Scientist: The target is a PAS domain S-box protein from Aeromonas, possibly a single domain of it: MFDSKLKKELAAERERALKSEALDHAMHDHLPMIEFTTDGYILDASPLFLHSVGYSLNEIVQQHHAMFCMKEDTDSPSYREFWRDLANGHSQHGTFHRVGKQGKEIWLEATYFPVSQGGKIIKIIKIASDVTVQHDLLMTQKAIFECTDLVIT

The starting minibinder is: SDLTKSYSLDEVKALAAELSKAIEALAKLIDPNSKELQTGKALLHQLQFIIKRREANGDDDDESEDDKKRDNAVSNVAAMAADYLKDLTEENQ

Modelled complex:
Amino acid sequence: MFDSKLKKELAAERERALKSEALDHAMHDHLPMIEFTTDGYILDASPLFLHSVGYSLNEIVQQHHAMFCMKEDTDSPSYREFWRDLANGHSQHGTFHRVGKQGKEIWLEATYFPVSQGGKIIKIIKIASDVTVQHDLLMTQKAIFECTDLVIT
Amino acid sequence: SDLTKSYSLDEVKALAAELSKAIEALAKLIDPNSKELQTGKALLHQLQFIIKRREANGDDDDESEDDKKRDNAVSNVAAMAADYLKDLTEENQ
């Protein structure tokens, strides 16, 4: 009875770990993702994220998240609060204006979430969608709409 | 999961509703900062963004190459959400 229950619990735990690893690999392969230390240093990035920012992994590993940001954003107190909140276990999400290699401007709809192990936040994961095309289309539509308003009046 | 599947807006909404219910139930049982719960919440947020964007622009099935690329990104998020839900269901059996 006791040994049989323990065997079932260990087998269930191993199966859960294998499923979790399989989902992690699939997400890495098919989503724009990037991982950070709790203070914002880059640990790893998925191929789709690298494509969006125009860097290779070797160019960004151990660099700070600030490399993707406008300088005015990283100089603000809200940037420090953003990382502090993540390190304290608070997810963040929104649409973010970012800068890639050679000044490539990109817009990311993203969720940053902390990952805990043993009650301690050990890393931050970001899942993103590159929405630059959609953002540029929206800005073009807005400009046309405002121009039409002026003509009509 | 089937990464070649195209998901309609109604299918994405159904996935988001099912995922929201699963996350709410799971949040009563596990650490809110666990990777499993946070992964589910992040996928739900991405589905909700897709829904909001497609409703704002109309539900058009455009066959252009650029629209197919956008459909692939939606399909990837939806496929990962479906896999997440499937893993939860099989874990309970």

Colleague: All structures and binding outcomes here are computed predictions, not laboratory measurements.

Scientist: What happens with A to T at binder position 42?

Colleague: Predicted affinity decreases sharply. A42, in the binder's second helix, rests against target T111 and F113, and with threonine no reliable bound arrangement emerges. Threonine adds a branch and a hydroxyl, so this spot may prefer a small, nonpolar side chain. The starting design remains the running best.

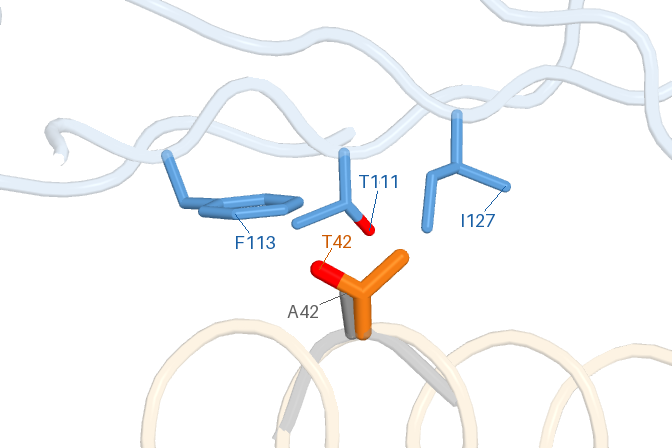
A to T at binder position 42, overlaid on the earlier pose, with the old side chain gray, the new one orange, and target T111, F113 and I127 blue. The close-ups each come from a single predicted structure, whose polar contacts are dashed; some don't hold up in repeat predictions, and the text doesn't count them.

Scientist: How about R to F at position 70, M to Q at 80, and E to Y at 91?

Colleague: That candidate is strongly disfavored by the calculation. In the third helix, binder R70 originally meets target Q134, M80 lies against target A26, M27 and L31, and E91 touches target R16. Polar glutamine may suit methionine's hydrophobic patch poorly, but the new placement is uncertain and no mutation is isolated.

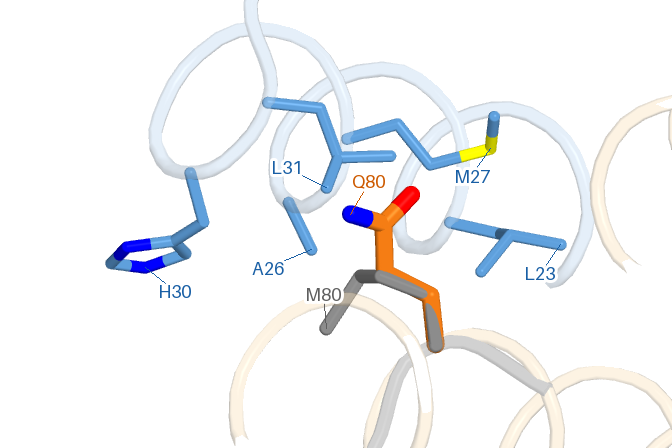
M to Q at binder position 80, overlaid on the earlier pose, with target L23, A26, M27, H30 and L31.

Scientist: And S to T at position 34, R to Y at 53, and R to V at 70?

Colleague: This is expected to be a much weaker binder. Its loop residue S34 originally grazes target S116, while both arginines lean on target Q134. Losing those long polar side chains may matter, but the new complex is too uncertain to tell.

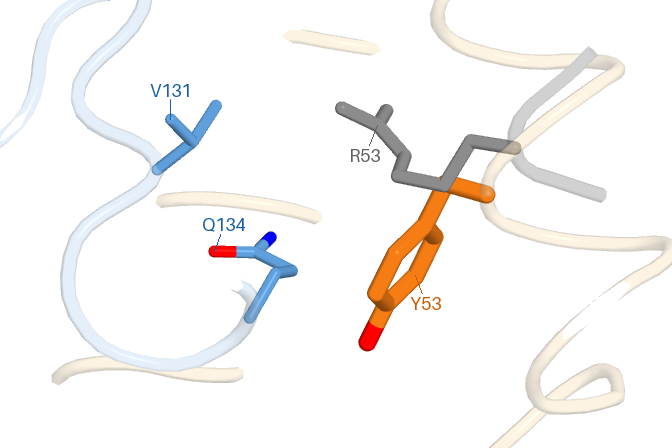
R to Y at binder position 53, with target V131 and Q134.

Scientist: What about S to N at position 34, A to T at 42, and R to S at 70?

Colleague: Together they are predicted to be very harmful. The old residues touch target S116, T111, F113 and Q134, and their replacements cannot be placed reliably. Threonine at 42 is damaging alone, so this says little about the other two mutations.

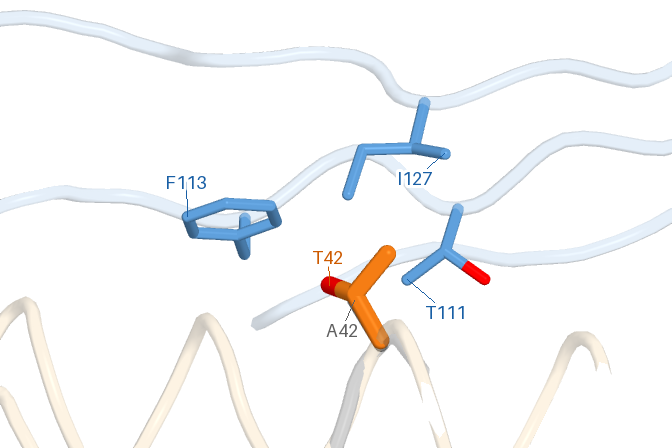
A to T at binder position 42, overlaid on the earlier pose, beside target T111, F113 and I127.

Scientist: Suppose it is D to P at position 31, A to S at 42, and N to D at 76?

Colleague: Predicted affinity falls steeply, and no dependable pose appears. Originally, binder D31 hydrogen-bonds to target S116, and binder N76 to the backbone of target H30. Proline lacks a polar side chain, aspartate cannot donate as asparagine does, and serine brings a hydroxyl near target F113. Any of these could contribute.

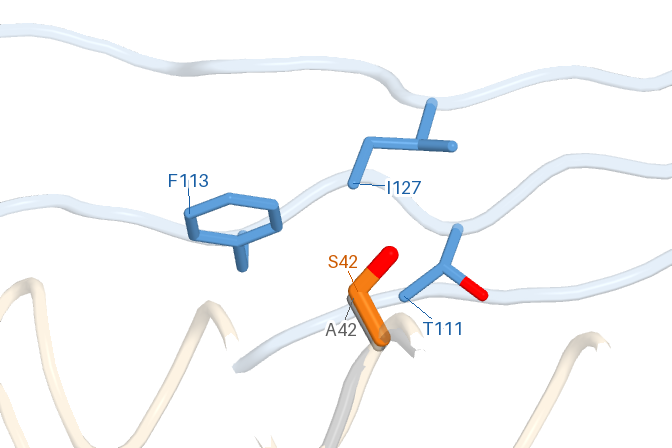
A to S at binder position 42, overlaid on the earlier pose, with target T111, F113 and I127.

Scientist: What does L to Y at position 3 do?

Colleague: Predicted affinity increases greatly, making this the running best. Binder L3, in a loop, touches target H30, yet Y3 has no lasting partner, so local contacts don't explain the gain. Elsewhere, binder N33, S34 and Q38 gain hydrogen bonds to target G89, S116 and P114, respectively, though Q38 loses its bond to target S91. Binder K35 also leaves target V115 and the like-charged K123.

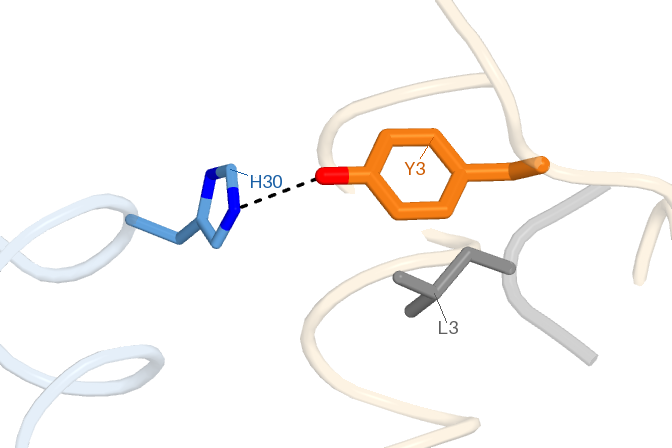
L to Y at binder position 3, with the old binder overlaid on the new pose, near target H30.

Scientist: With Y3 kept, what about R to Q at position 70, V to I at 77, and E to A at 90?

Colleague: The calculation strongly disfavors it. Binder Q70 reaches target Q134, where R70 now has no stable contact, and I77 brushes target S129 as well as L31. But A90 gives up the salt bridge to target K19, and the loop's new hydrogen bonds disappear. Those losses plausibly outweigh the gains, though the mutations cannot be separated.

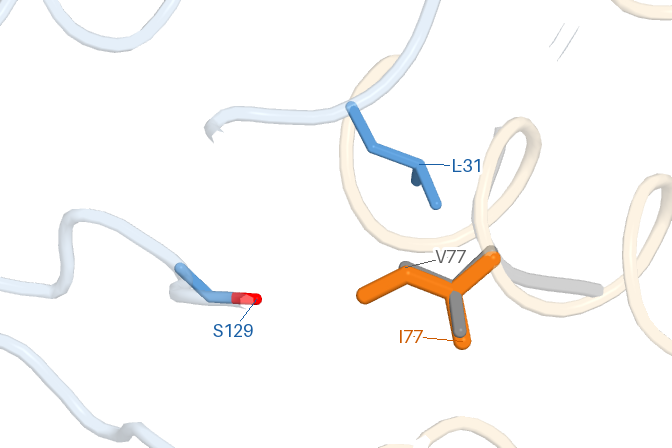
V to I at binder position 77, with the old binder overlaid on the new pose, beside target L31 and S129.

Scientist: And N to Y at position 33, K to Q at 41, and A to I at 42?

Colleague: A far weaker binder is expected. Binder Y33 retains the contacts with target G89, S116 and I121, and Q41 still meets target F113. I42 adds target M27 to F113 and I127, while binder S34 loses its bond to target S116. Crowding at 42 is possible, but unproven.

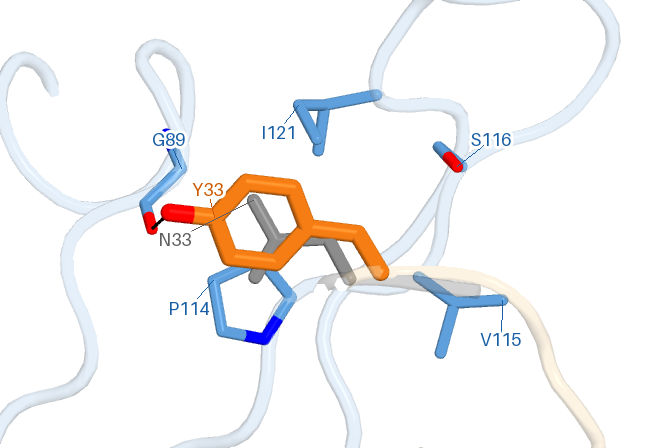
N to Y at binder position 33, with target G89, P114, V115, S116 and I121.

Scientist: What about K to L at position 35, T to A at 39, and R to Q at 70?

Colleague: This candidate is favored by the calculation, and all three join Y3 in the running best. Binder L35 trades lysine's salt bridge with target D24 for packing against S20 and V115. The smaller A39 keeps target M27 but releases L23. Binder Q70 settles against target S129 and D130, hydrogen-bonding to the latter's backbone. Leucine plausibly suits the nonpolar valine, and an amide suits exposed backbone, but the binder also shifts, so credit belongs to the set.

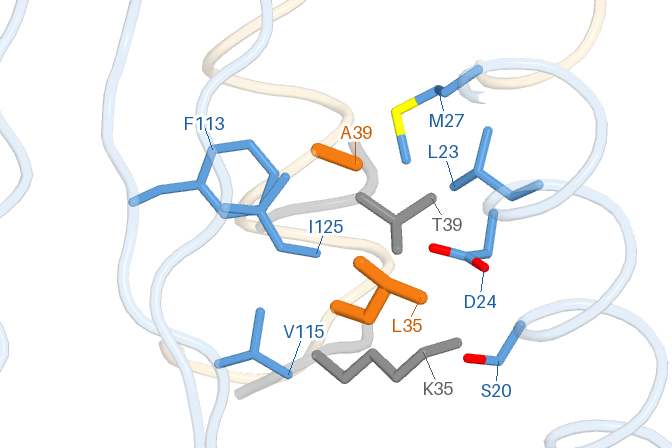
K to L at binder position 35 and T to A at 39, with target S20, L23, D24, M27, F113, V115 and I125.

Scientist: From there, how does S to F at position 34 fare?

Colleague: It is predicted to be very harmful. Serine only skims target S116, whereas phenylalanine covers P114, V115 and S116. The binder moves, however, and its D31 and N33 each lose a hydrogen bond to target S116. The ring seems to gain packing at the expense of the loop's alignment.

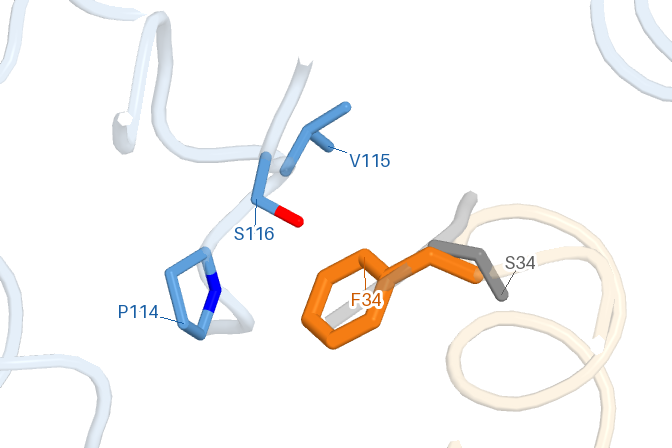
S to F at binder position 34, with target P114, V115 and S116.

Scientist: And F to Y at position 49?

Colleague: Predicted affinity is essentially unchanged, so F49 stays. Either ring lies against target E109 and V131, suggesting that the hydroxyl adds little.

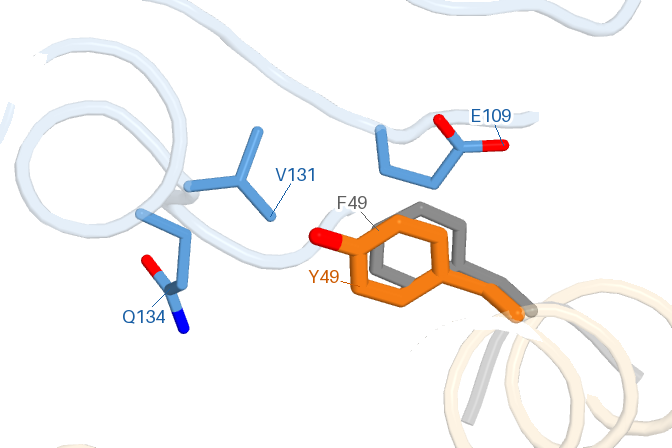
F to Y at binder position 49, with target E109, V131 and Q134.

Scientist: What about Q to L at position 38?

Colleague: Predicted affinity decreases. Leucine preserves the contact with target F113 but cannot make glutamine's hydrogen bond to target S91. Binder D31 and N33 also lose their bonds to target S116, so the amide may help position the neighboring loop.

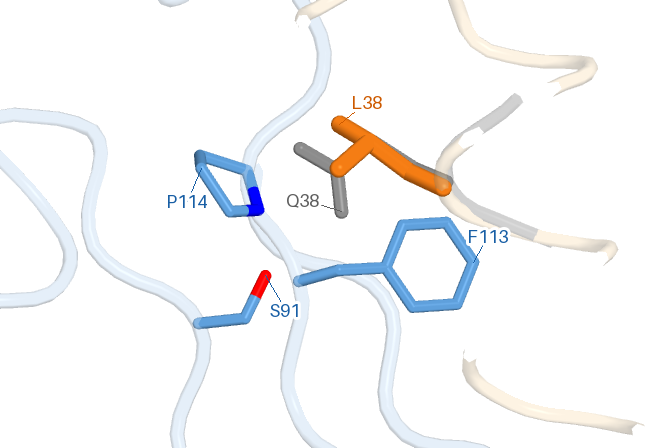
Q to L at binder position 38, with target S91, F113 and P114.

Scientist: Consider A to F at position 42, Q to L at 70, and L to Q at 88.

Colleague: That is expected to be a weaker binder. Its F42 keeps alanine's neighbors, and Q88 still touches target R16. L70 moves to target P32, giving up the backbone bond to D130, while binder Q46 loses its bonds to target E109 and S129. The lost hydrogen bonds may explain the decline, without identifying one responsible mutation.

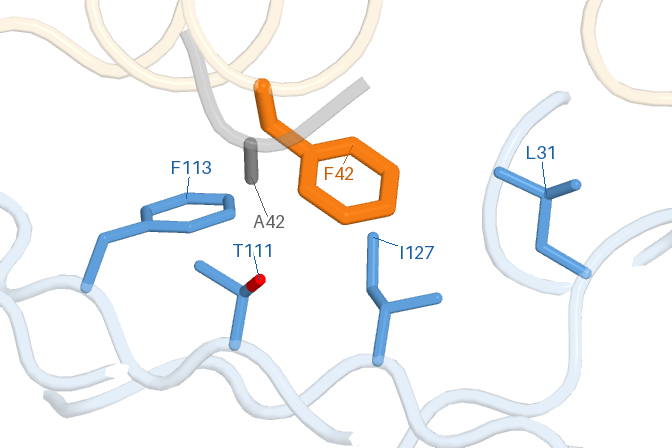
A to F at binder position 42, with target L31, T111, F113 and I127.

Scientist: What does D to L at position 83 do?

Colleague: It is predicted to be harmless, but brings no gain and is not kept. Neither side chain at this third-helix position consistently reaches the target.

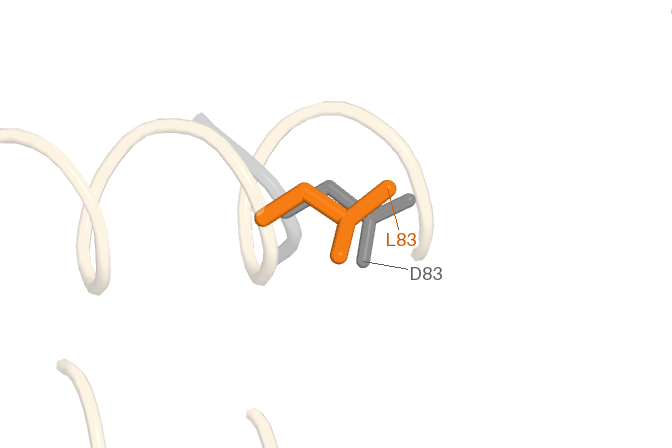
D to L at binder position 83, with no target residue near enough to draw.

Scientist: And L to Y at position 35?

Colleague: The calculation has no real preference, so L35 stays. Leucine touches target S20 and V115, while tyrosine hydrogen-bonds to target D24 and spreads over M27, F113, V115 and I125. A broader footprint need not raise predicted affinity.

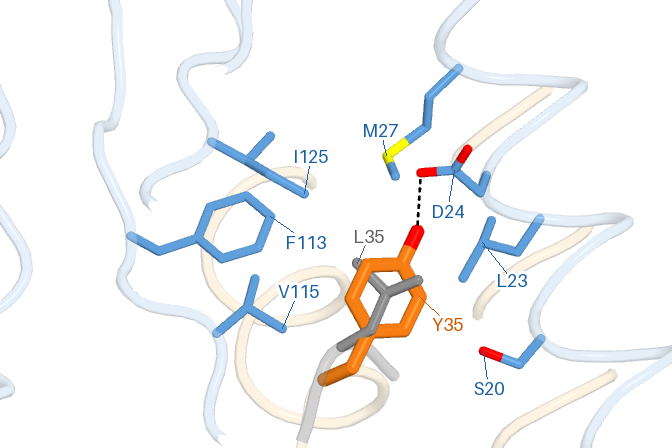
L to Y at binder position 35, with target S20, L23, D24, M27, F113, V115 and I125.

Scientist: Which design comes out best overall?

Colleague: The one carrying Y3, L35, A39 and Q70, which has a confidently modelled interface and is strongly favored over the start: SDYTKSYSLDEVKALAAELSKAIEALAKLIDPNSLELQAGKALLHQLQFIIKRREANGDDDDESEDDKKQDNAVSNVAAMAADYLKDLTEENQ

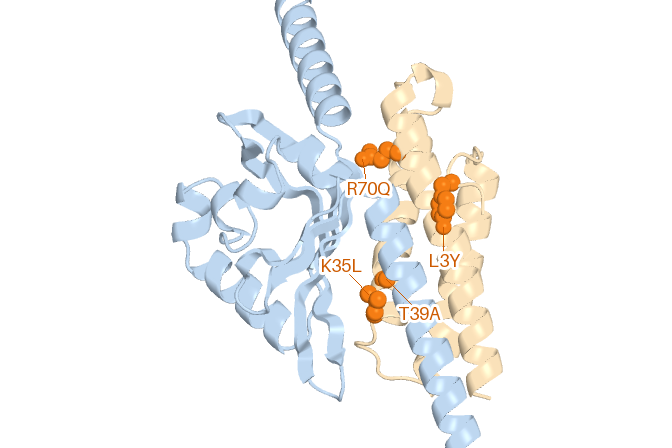
The final complex, with the target pale blue, the binder pale orange, and side chains that differ from the start as orange spheres.

Scientist: So what does this target want from a binder?

Colleague: The predictions favor a second helix that combines compact packing with polar anchors. Binder A42 faces target T111, F113 and I127, while binder Q38, H45 and Q46 hydrogen-bond along that surface. Position 49 accepts phenylalanine or tyrosine, and 35 accepts leucine or tyrosine. In the preceding loop, D31 and N33 hold target S116.

On the third helix, the favored design places M80 and Y84 against target L23, acidic D87 beside target K19, and Q70 at the backbone of target D130. L35, A39 and Q70 are supported as a group, whereas tyrosine at 3 helps alone, for unclear reasons.

The predictions argue against threonine at 42, phenylalanine at 34 and leucine at 38. Other replacements of A42 also fare poorly, though they appear only in combinations. Above all, they favor keeping the existing hydrogen bonds over adding bulk that displaces them.